# Minibinder design review: a Paenibacillus terrae PLAT domain-containing protein

The target was a PLAT domain-containing protein from Paenibacillus terrae.

Target sequence: MCFNMSHNYYATIYTSNVNNAGTDDDVYIQLIGTQGTEGDWYLDYDTNNDFEQGYIDTYILEAQKYIGPIKEILLYVKPTNKKSPDWRVDFIDIFTIYNGELSSQRFNVNTWIKSSDDNENYYLIDQYSTKSNNKTKVSSTTKVNKYGHGYKR

Starting binder: QRSFFSFSFMSPEEKKELKKIFQEVNKILKEARQNGEITLEEMKNDIIALILALARLEEENQQ

Predicted starting complex, target first:
């Protein structure tokens, strides 16, 4: 018998270890699962400088329900009056426990998350196989607008 | 008094304490990685171990 409809996901975000990779912008994440979508979460711990160069930060993502394995992550930043607006992310690990078993999914980001007020830069990261011979999944990252239109060029 | 470790009924204060635990773990793992003391795969495994430990505490408190 379940007394609580909520369900925890955990995101570990690996900021790249390159110059100026960190950000002072507000960071947001949404999870798109096989059984629903949850978020958006504002990723903030009150007492730390989150998302500095080379940092690895883990956040609890409290969802209203289990939404299955995650298909895609929507990642974006909103500008602040602070400096250091752009952010480079290597990858994100998503963990959850369902039916007593932990799952771990890695999403390769490998790009700059640009801060912009023009079109609100949103980055959609999926797990997608290229040249996989049954061993390795390769994620792709596509810049989209709020309504999911991918950018080319 | 409610169990301090029950995640099914966590108060806002208990959730804040859990976030502080993850903040401290993040700091420790980051320093270990920067010092060359741990690999990225070892960090992932330590995070997994923490998550499993917290889930066991929640399960025990619900029984």
């Amino acid at each position: 018998m379940c007394f609580n409809m909520s369900h925890n996901y955990y995101a570990t975000i690996y900021t790249s270890n390159v110059n100026n990779a960190g950000t002072d912008d507000d960071v947001y994440i949404q999870l798109i699962g096989t059984q629903g979508t949850e978020g958006d979460w504002y990723l903030d711990y009150d007492t730390n400088n989150d998302f500095e160069q080379g940092y690895i930060d883990t956040y609890i993502l409290e969802a209203q329900k289990y939404i299955g394995p995650i298909k895609e992550i929507l990642l974006y930043v909103k500008p602040t009056n602070k400096k250091s607006p752009d952010w480079r992310v290597d990858f994100i690990d998503i963990f959850t426990i369902y039916n007593g078993e932990l799952s771990s999914q890695r999403f390769n980001v490998n790009t700059w998350i640009k801060s912009s007020d023009d079109n609100e830069n949103y980055y959609l990261i999926d797990q997608y196989s290229t040249k996989s011979n049954n061993k390795t999944k390769v994620s792709s990252t596509t810049k989209v607008n709020k309504y999911g239109h991918g950018y080319k060029r | 008094q409610r169990s301090f470790f029950s995640f099914s009924f966590m108060s806002p204060e208990e959730k804040k304490e859990l976030k502080k635990i993850f903040q401290e773990v993040n700091k420790i793992l980051k320093e270990a990685r920067q010092n060359g003391e741990i690999t990225l795969e070892e960090m992932k495994n330590d995070i997994i171990a923490l998550i499993l430990a917290l889930a066991r505490l929640e399960e025990e408190n619900q029984q």

All structures and binding effects here were computed, and only experiments could confirm them.

## 1. Binder positions 47 and 52

Changing isoleucine 47 to leucine and leucine 52 to valine made predicted affinity far lower. In the starting design, these helix 3 residues lay against the target's Thr12 and Phe95, and Ile97 and Leu102, respectively. The variant had no reliable pose. Both substitutions kept hydrophobic character, so shape may have mattered.

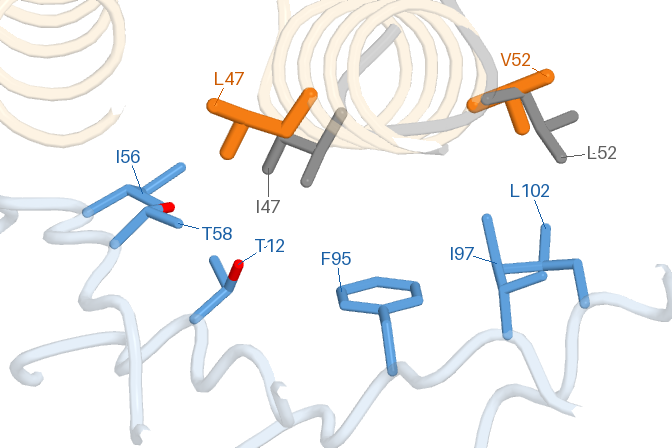
Isoleucine 47 to leucine and leucine 52 to valine near Phe95, Ile97 and Leu102, with old side chains gray, new ones orange and target residues blue. In every panel, a dashed line is a polar contact in that particular model; only those that persist from model to model count as bonds in the text.

## 2. Binder position 3

Serine 3 to aspartate, in helix 1, left predicted affinity about the same and was not kept. The serine had no consistent target contact, and the aspartate only grazed the target's Asn99.

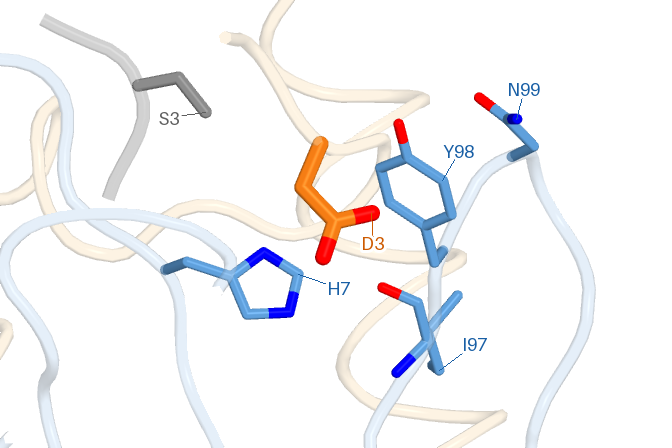
Serine 3 to aspartate near target Asn99, with the old binder overlaid on the new pose.

## 3. Binder position 22

Predicted affinity was far lower with phenylalanine 22 changed to asparagine. From helix 2, the ring had rested against the target's Tyr10, Thr58 and Ile60. A small polar amide probably could not cover that largely hydrophobic patch, and no dependable pose emerged.

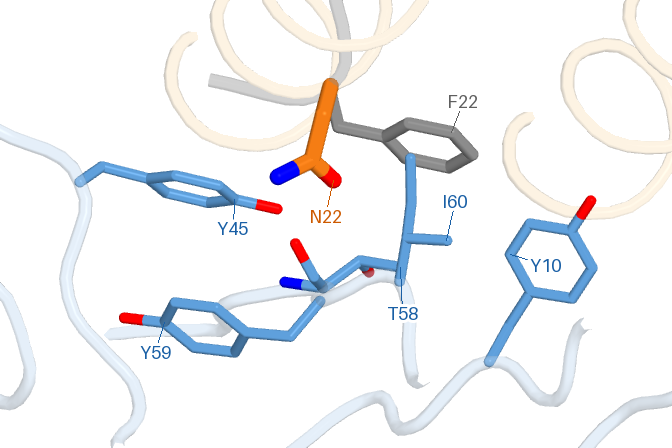
Phenylalanine 22 to asparagine, overlaid on the earlier pose, near target Tyr10, Thr58 and Ile60.

## 4. Binder position 23

Glutamine 23 to tyrosine gave far higher predicted affinity, and this variant became the working design. The glutamine had touched the target's Tyr45 and hydrogen-bonded to Thr47. The tyrosine packed against Tyr45, Tyr59 and Ile60 and hydrogen-bonded to the Ile60 backbone.

The pose also shifted. Binder Leu18, Lys19 and Leu40 each lost a packing contact, while Lys30 gained salt bridges to target Asp50 and Asp57 and a hydrogen bond to the Asn49 backbone. The benefit probably reflected both the ring's fit and this repositioning.

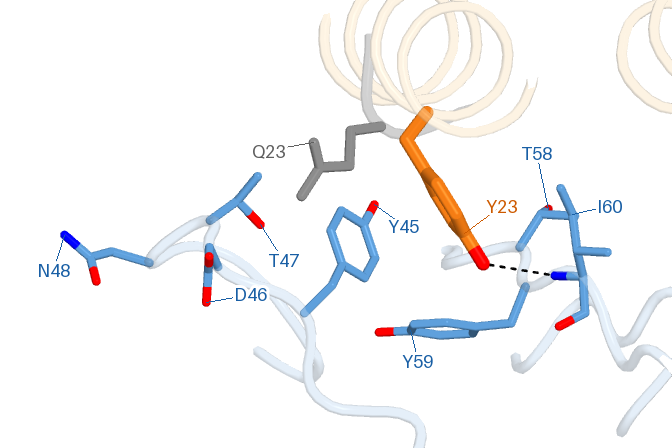
Glutamine 23 to tyrosine beside target Tyr45, Thr47, Tyr59 and Ile60.

## 5. Binder positions 22 and 23

With phenylalanine 22 to methionine and tyrosine 23 to methionine, predicted affinity was far lower. Met22 retained the target's Thr58 and Ile60 but lost Tyr10, while Met23 retained only Tyr45 and lost the backbone hydrogen bond. Flexible chains seemed poor replacements for flat rings, though their separate costs were unknown.

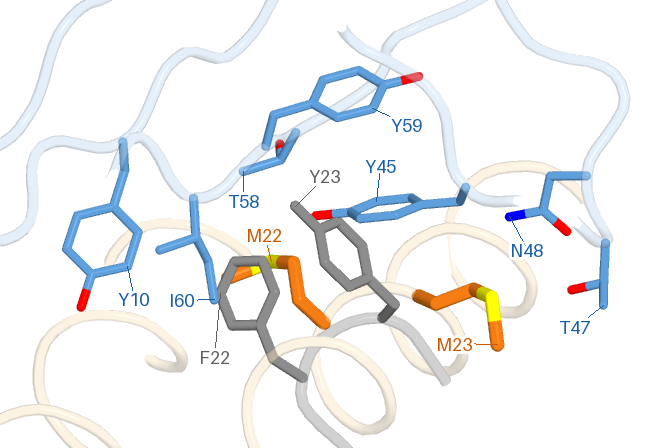
Phenylalanine 22 and tyrosine 23, each changed to methionine, near target Tyr10, Tyr45 and Ile60.

## 6. Binder positions 5 and 47

Combining phenylalanine 5 to aspartate with isoleucine 47 to arginine produced far lower predicted affinity and no reliable pose. Phe5 had no stable target contact, and Ile47 now only brushed the target's Thr12, Thr58 and Phe95. Arginine's bulk and charge may have suited that uncharged patch poorly.

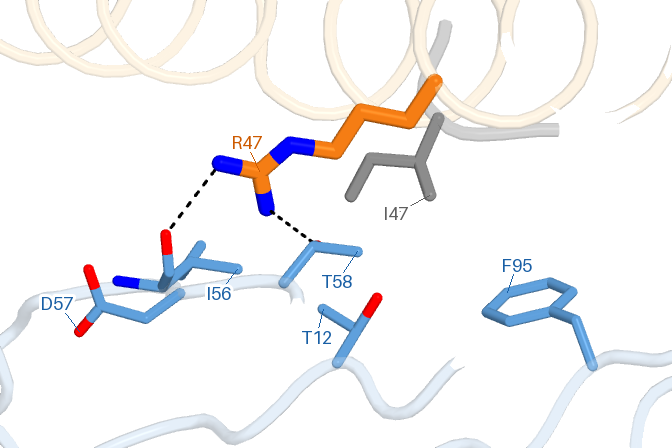
Isoleucine 47 to arginine near target Thr12, Thr58 and Phe95.

## 7. Binder position 5

Alone, phenylalanine 5 to aspartate gave lower predicted affinity. Neither residue held a target contact, and binder Ile47 even gained packing against target Thr58, so the contacts did not explain the drop. It was milder than in the previous variant, suggesting that Arg47 had added a cost of its own.

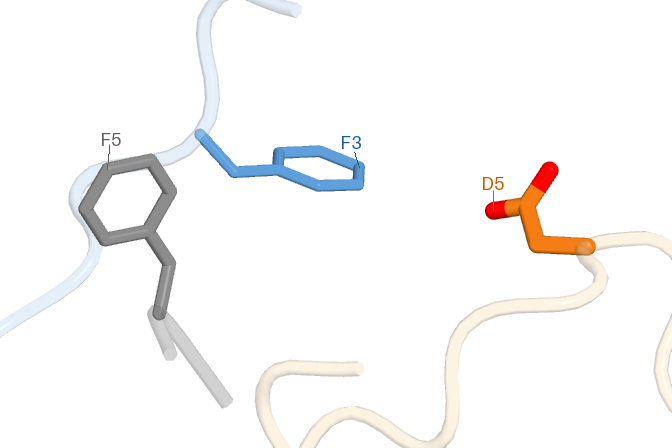
Phenylalanine 5 to aspartate near target Phe3, with the old binder overlaid on the new pose.

## 8. Binder position 26

Predicted affinity came out far lower for asparagine 26 to glutamate. The asparagine, in helix 2, had packed against the target's Thr58 and hydrogen-bonded to its side chain and backbone. The pose moved, leaving the glutamate against target Ile97. A negative charge may have been unwelcome at the original site, next to target Asp57.

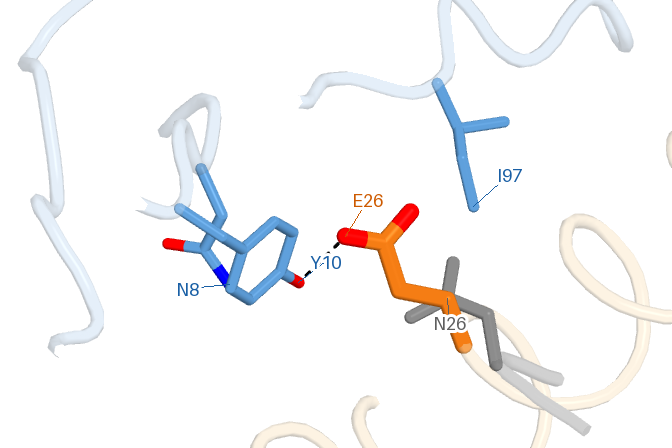
Asparagine 26 to glutamate near target Tyr10 and Ile97, with the old binder overlaid on the new pose.

## 9. Binder positions 23 and 52

Tyrosine 23 to phenylalanine, paired with leucine 52 to phenylalanine, made predicted affinity far lower and left the pose uncertain. The first removed the hydroxyl available to bond with the target's Ile60 backbone. The second added bulk where leucine had fitted against target Ile97 and Leu102. Either could have been responsible.

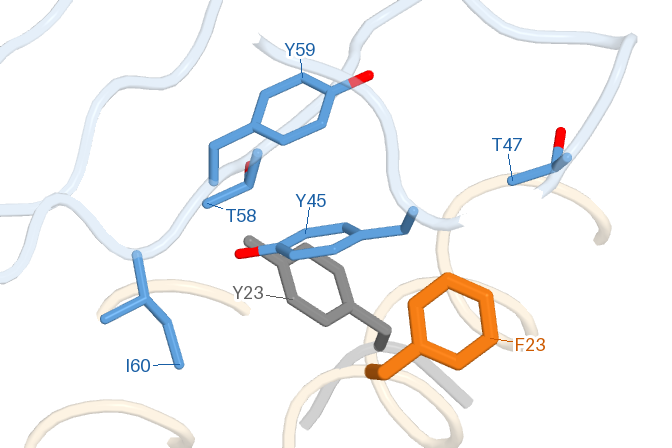
Tyrosine 23 to phenylalanine near target Tyr45, Tyr59 and Ile60.

## 10. Binder positions 22 and 54

The variant with phenylalanine 22 to leucine and leucine 54 to serine had far lower predicted affinity. Both original residues had touched the target's Tyr10, from helices 2 and 3 respectively. Shrinking them together plausibly uncovered that ring, although no trustworthy pose was available to show it.

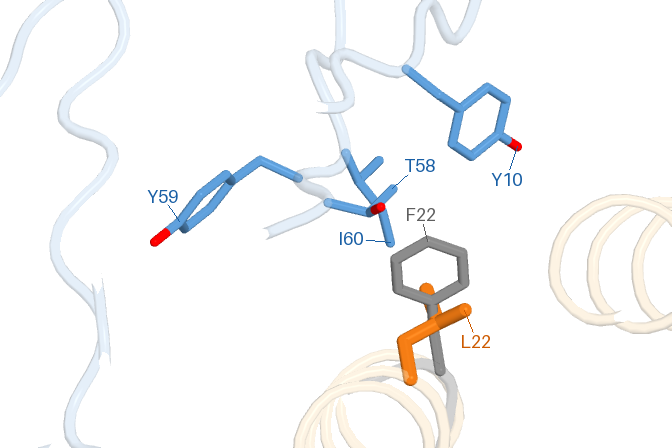
Phenylalanine 22 to leucine, overlaid on the earlier pose, near target Tyr10, Thr58 and Ile60.

## 11. Binder positions 30 and 33

Lysine 30 to glutamate with arginine 33 to lysine gave far lower predicted affinity, without a dependable pose. Lys30 had paired with the target's Asp50 and Asp57, whereas Arg33 only skimmed target Ile56. Reversing the charge beside two aspartates was the likelier cause, but it was not tested alone.

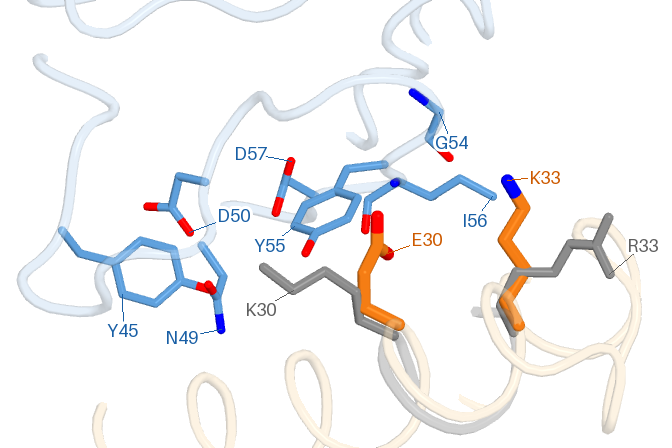
Lysine 30 to glutamate and arginine 33 to lysine, overlaid on the earlier pose, near target Asp50, Ile56 and Asp57.

## 12. Binder positions 26 and 33

Predicted affinity was higher with asparagine 26 to methionine and arginine 33 to tyrosine, and both entered the working design. Met26 gave up the hydrogen bonds to the target's Thr58 but still packed against it, so those bonds appeared dispensable here. Tyr33 turned a glancing contact with target Ile56 into packing. Better nonpolar coverage may have helped, but neither substitution could be credited alone.

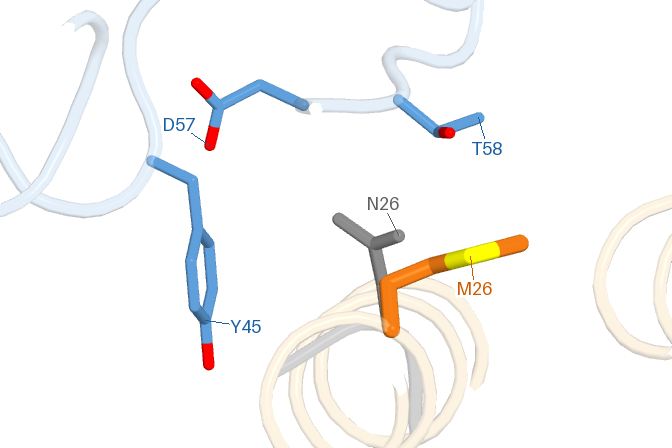
Asparagine 26 to methionine near target Tyr45, Asp57 and Thr58.

## 13. Binder position 24

Glutamate 24 to lysine left predicted affinity essentially unchanged and was not adopted. A hydrogen bond to the target's Tyr45 disappeared, as did packing between binder Lys19 and target Ile60. These contacts apparently contributed little.

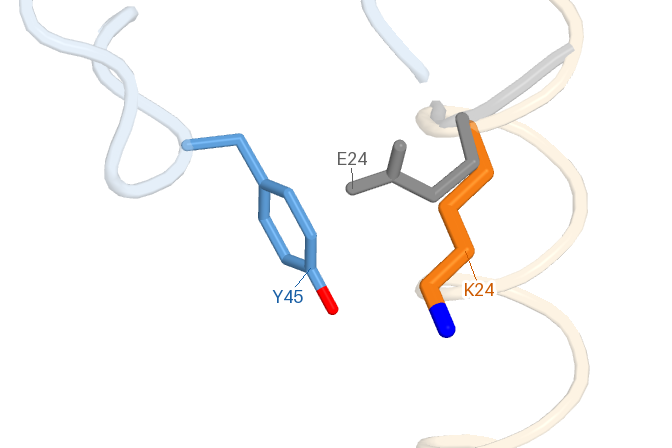
Glutamate 24 to lysine near target Tyr45.

## 14. Binder position 23

Changing tyrosine 23 to leucine made predicted affinity far lower, and the pose became unreliable. Leucine offered neither a broad ring for the target's Tyr45, Tyr59 and Ile60 nor a donor for the Ile60 backbone. Hydrophobicity alone seemed insufficient.

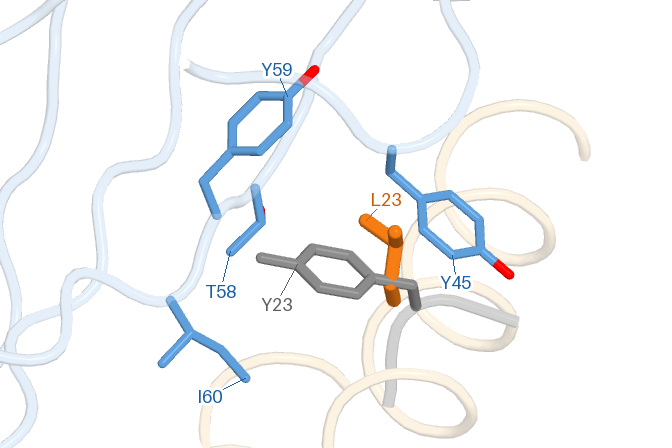
Tyrosine 23 to leucine, overlaid on the earlier pose, near target Tyr45, Tyr59 and Ile60.

## 15. Binder position 33

Tyrosine 33 to leucine resulted in far lower predicted affinity. Leucine still packed against the target's Ile56. Elsewhere, binder Lys30 lost its hydrogen bond to the target's Asn49 backbone, and binder Glu58 gained one to target Asn8. The larger ring may have seated this end of helix 2 better, but the contacts did not fully explain so large a drop.

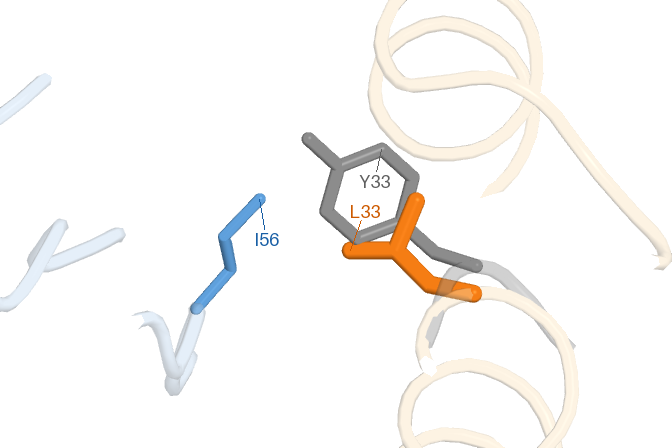
Tyrosine 33 to leucine beside target Ile56.

## 16. Binder positions 3 and 44

Serine 3 to aspartate together with lysine 44 to tyrosine gave higher predicted affinity, and both were kept. Lys44, in helix 3, had sat near the target's like-charged Arg106. Tyr44 removed that pairing, packed against target Phe95 and hydrogen-bonded to Ser104, while binder Lys15 regained a salt bridge with target Glu62. Asp3 made no lasting contact and had been neutral in an earlier design, so Tyr44 probably supplied the gain.

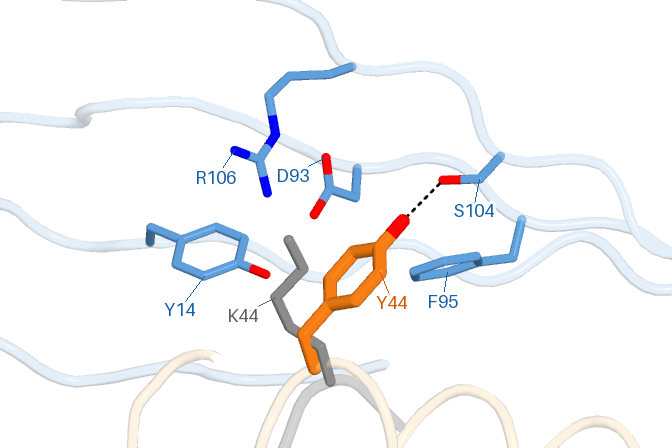
Lysine 44 to tyrosine near target Phe95, Ser104 and Arg106.

## What the predictions favored

Variant 16 was the best design, with a confidently modelled interface and far higher predicted affinity than the start. It carried Asp3, Tyr23, Met26, Tyr33 and Tyr44.

Final binder: QRDFFSFSFMSPEEKKELKKIFYEVMKILKEAYQNGEITLEEMYNDIIALILALARLEEENQQ

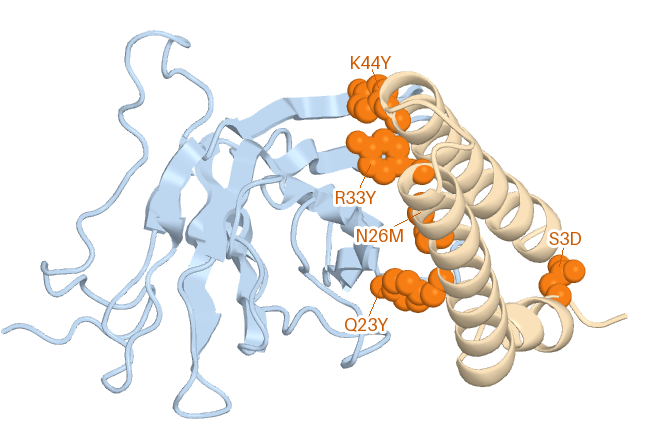
The final complex, with the target pale blue, the binder pale orange and side chains that differ from the start as orange spheres.

The predictions favored two helices covering the target's strands with aromatic and aliphatic side chains. On binder helix 2, they favored Phe22 over target Tyr10, Thr58 and Ile60, Tyr23 for both packing and a bond to the Ile60 backbone, and Tyr33 against Ile56. Uncharged Met26 suited target Thr58, and positive Lys30 complemented Asp50 and Asp57.

On binder helix 3, the preferred design placed Tyr44 by target Phe95 and Ser104, with Ile47, Ile48, Ile51, Leu52 and Leu54 across Tyr10, Phe95, Ile97 and Leu102. Support for these individual residues was less direct, because they were changed only in pairs or not at all.

The predictions argued against giving up the rings at binder positions 22, 23 and 33, or placing acids at 5 and 26. More tentatively, they disfavored an acid at 30, positive charge at 44 or 47, and reshaping the aliphatic side chains of helix 3. Binder positions 3 and 24 tolerated the substitutions tried.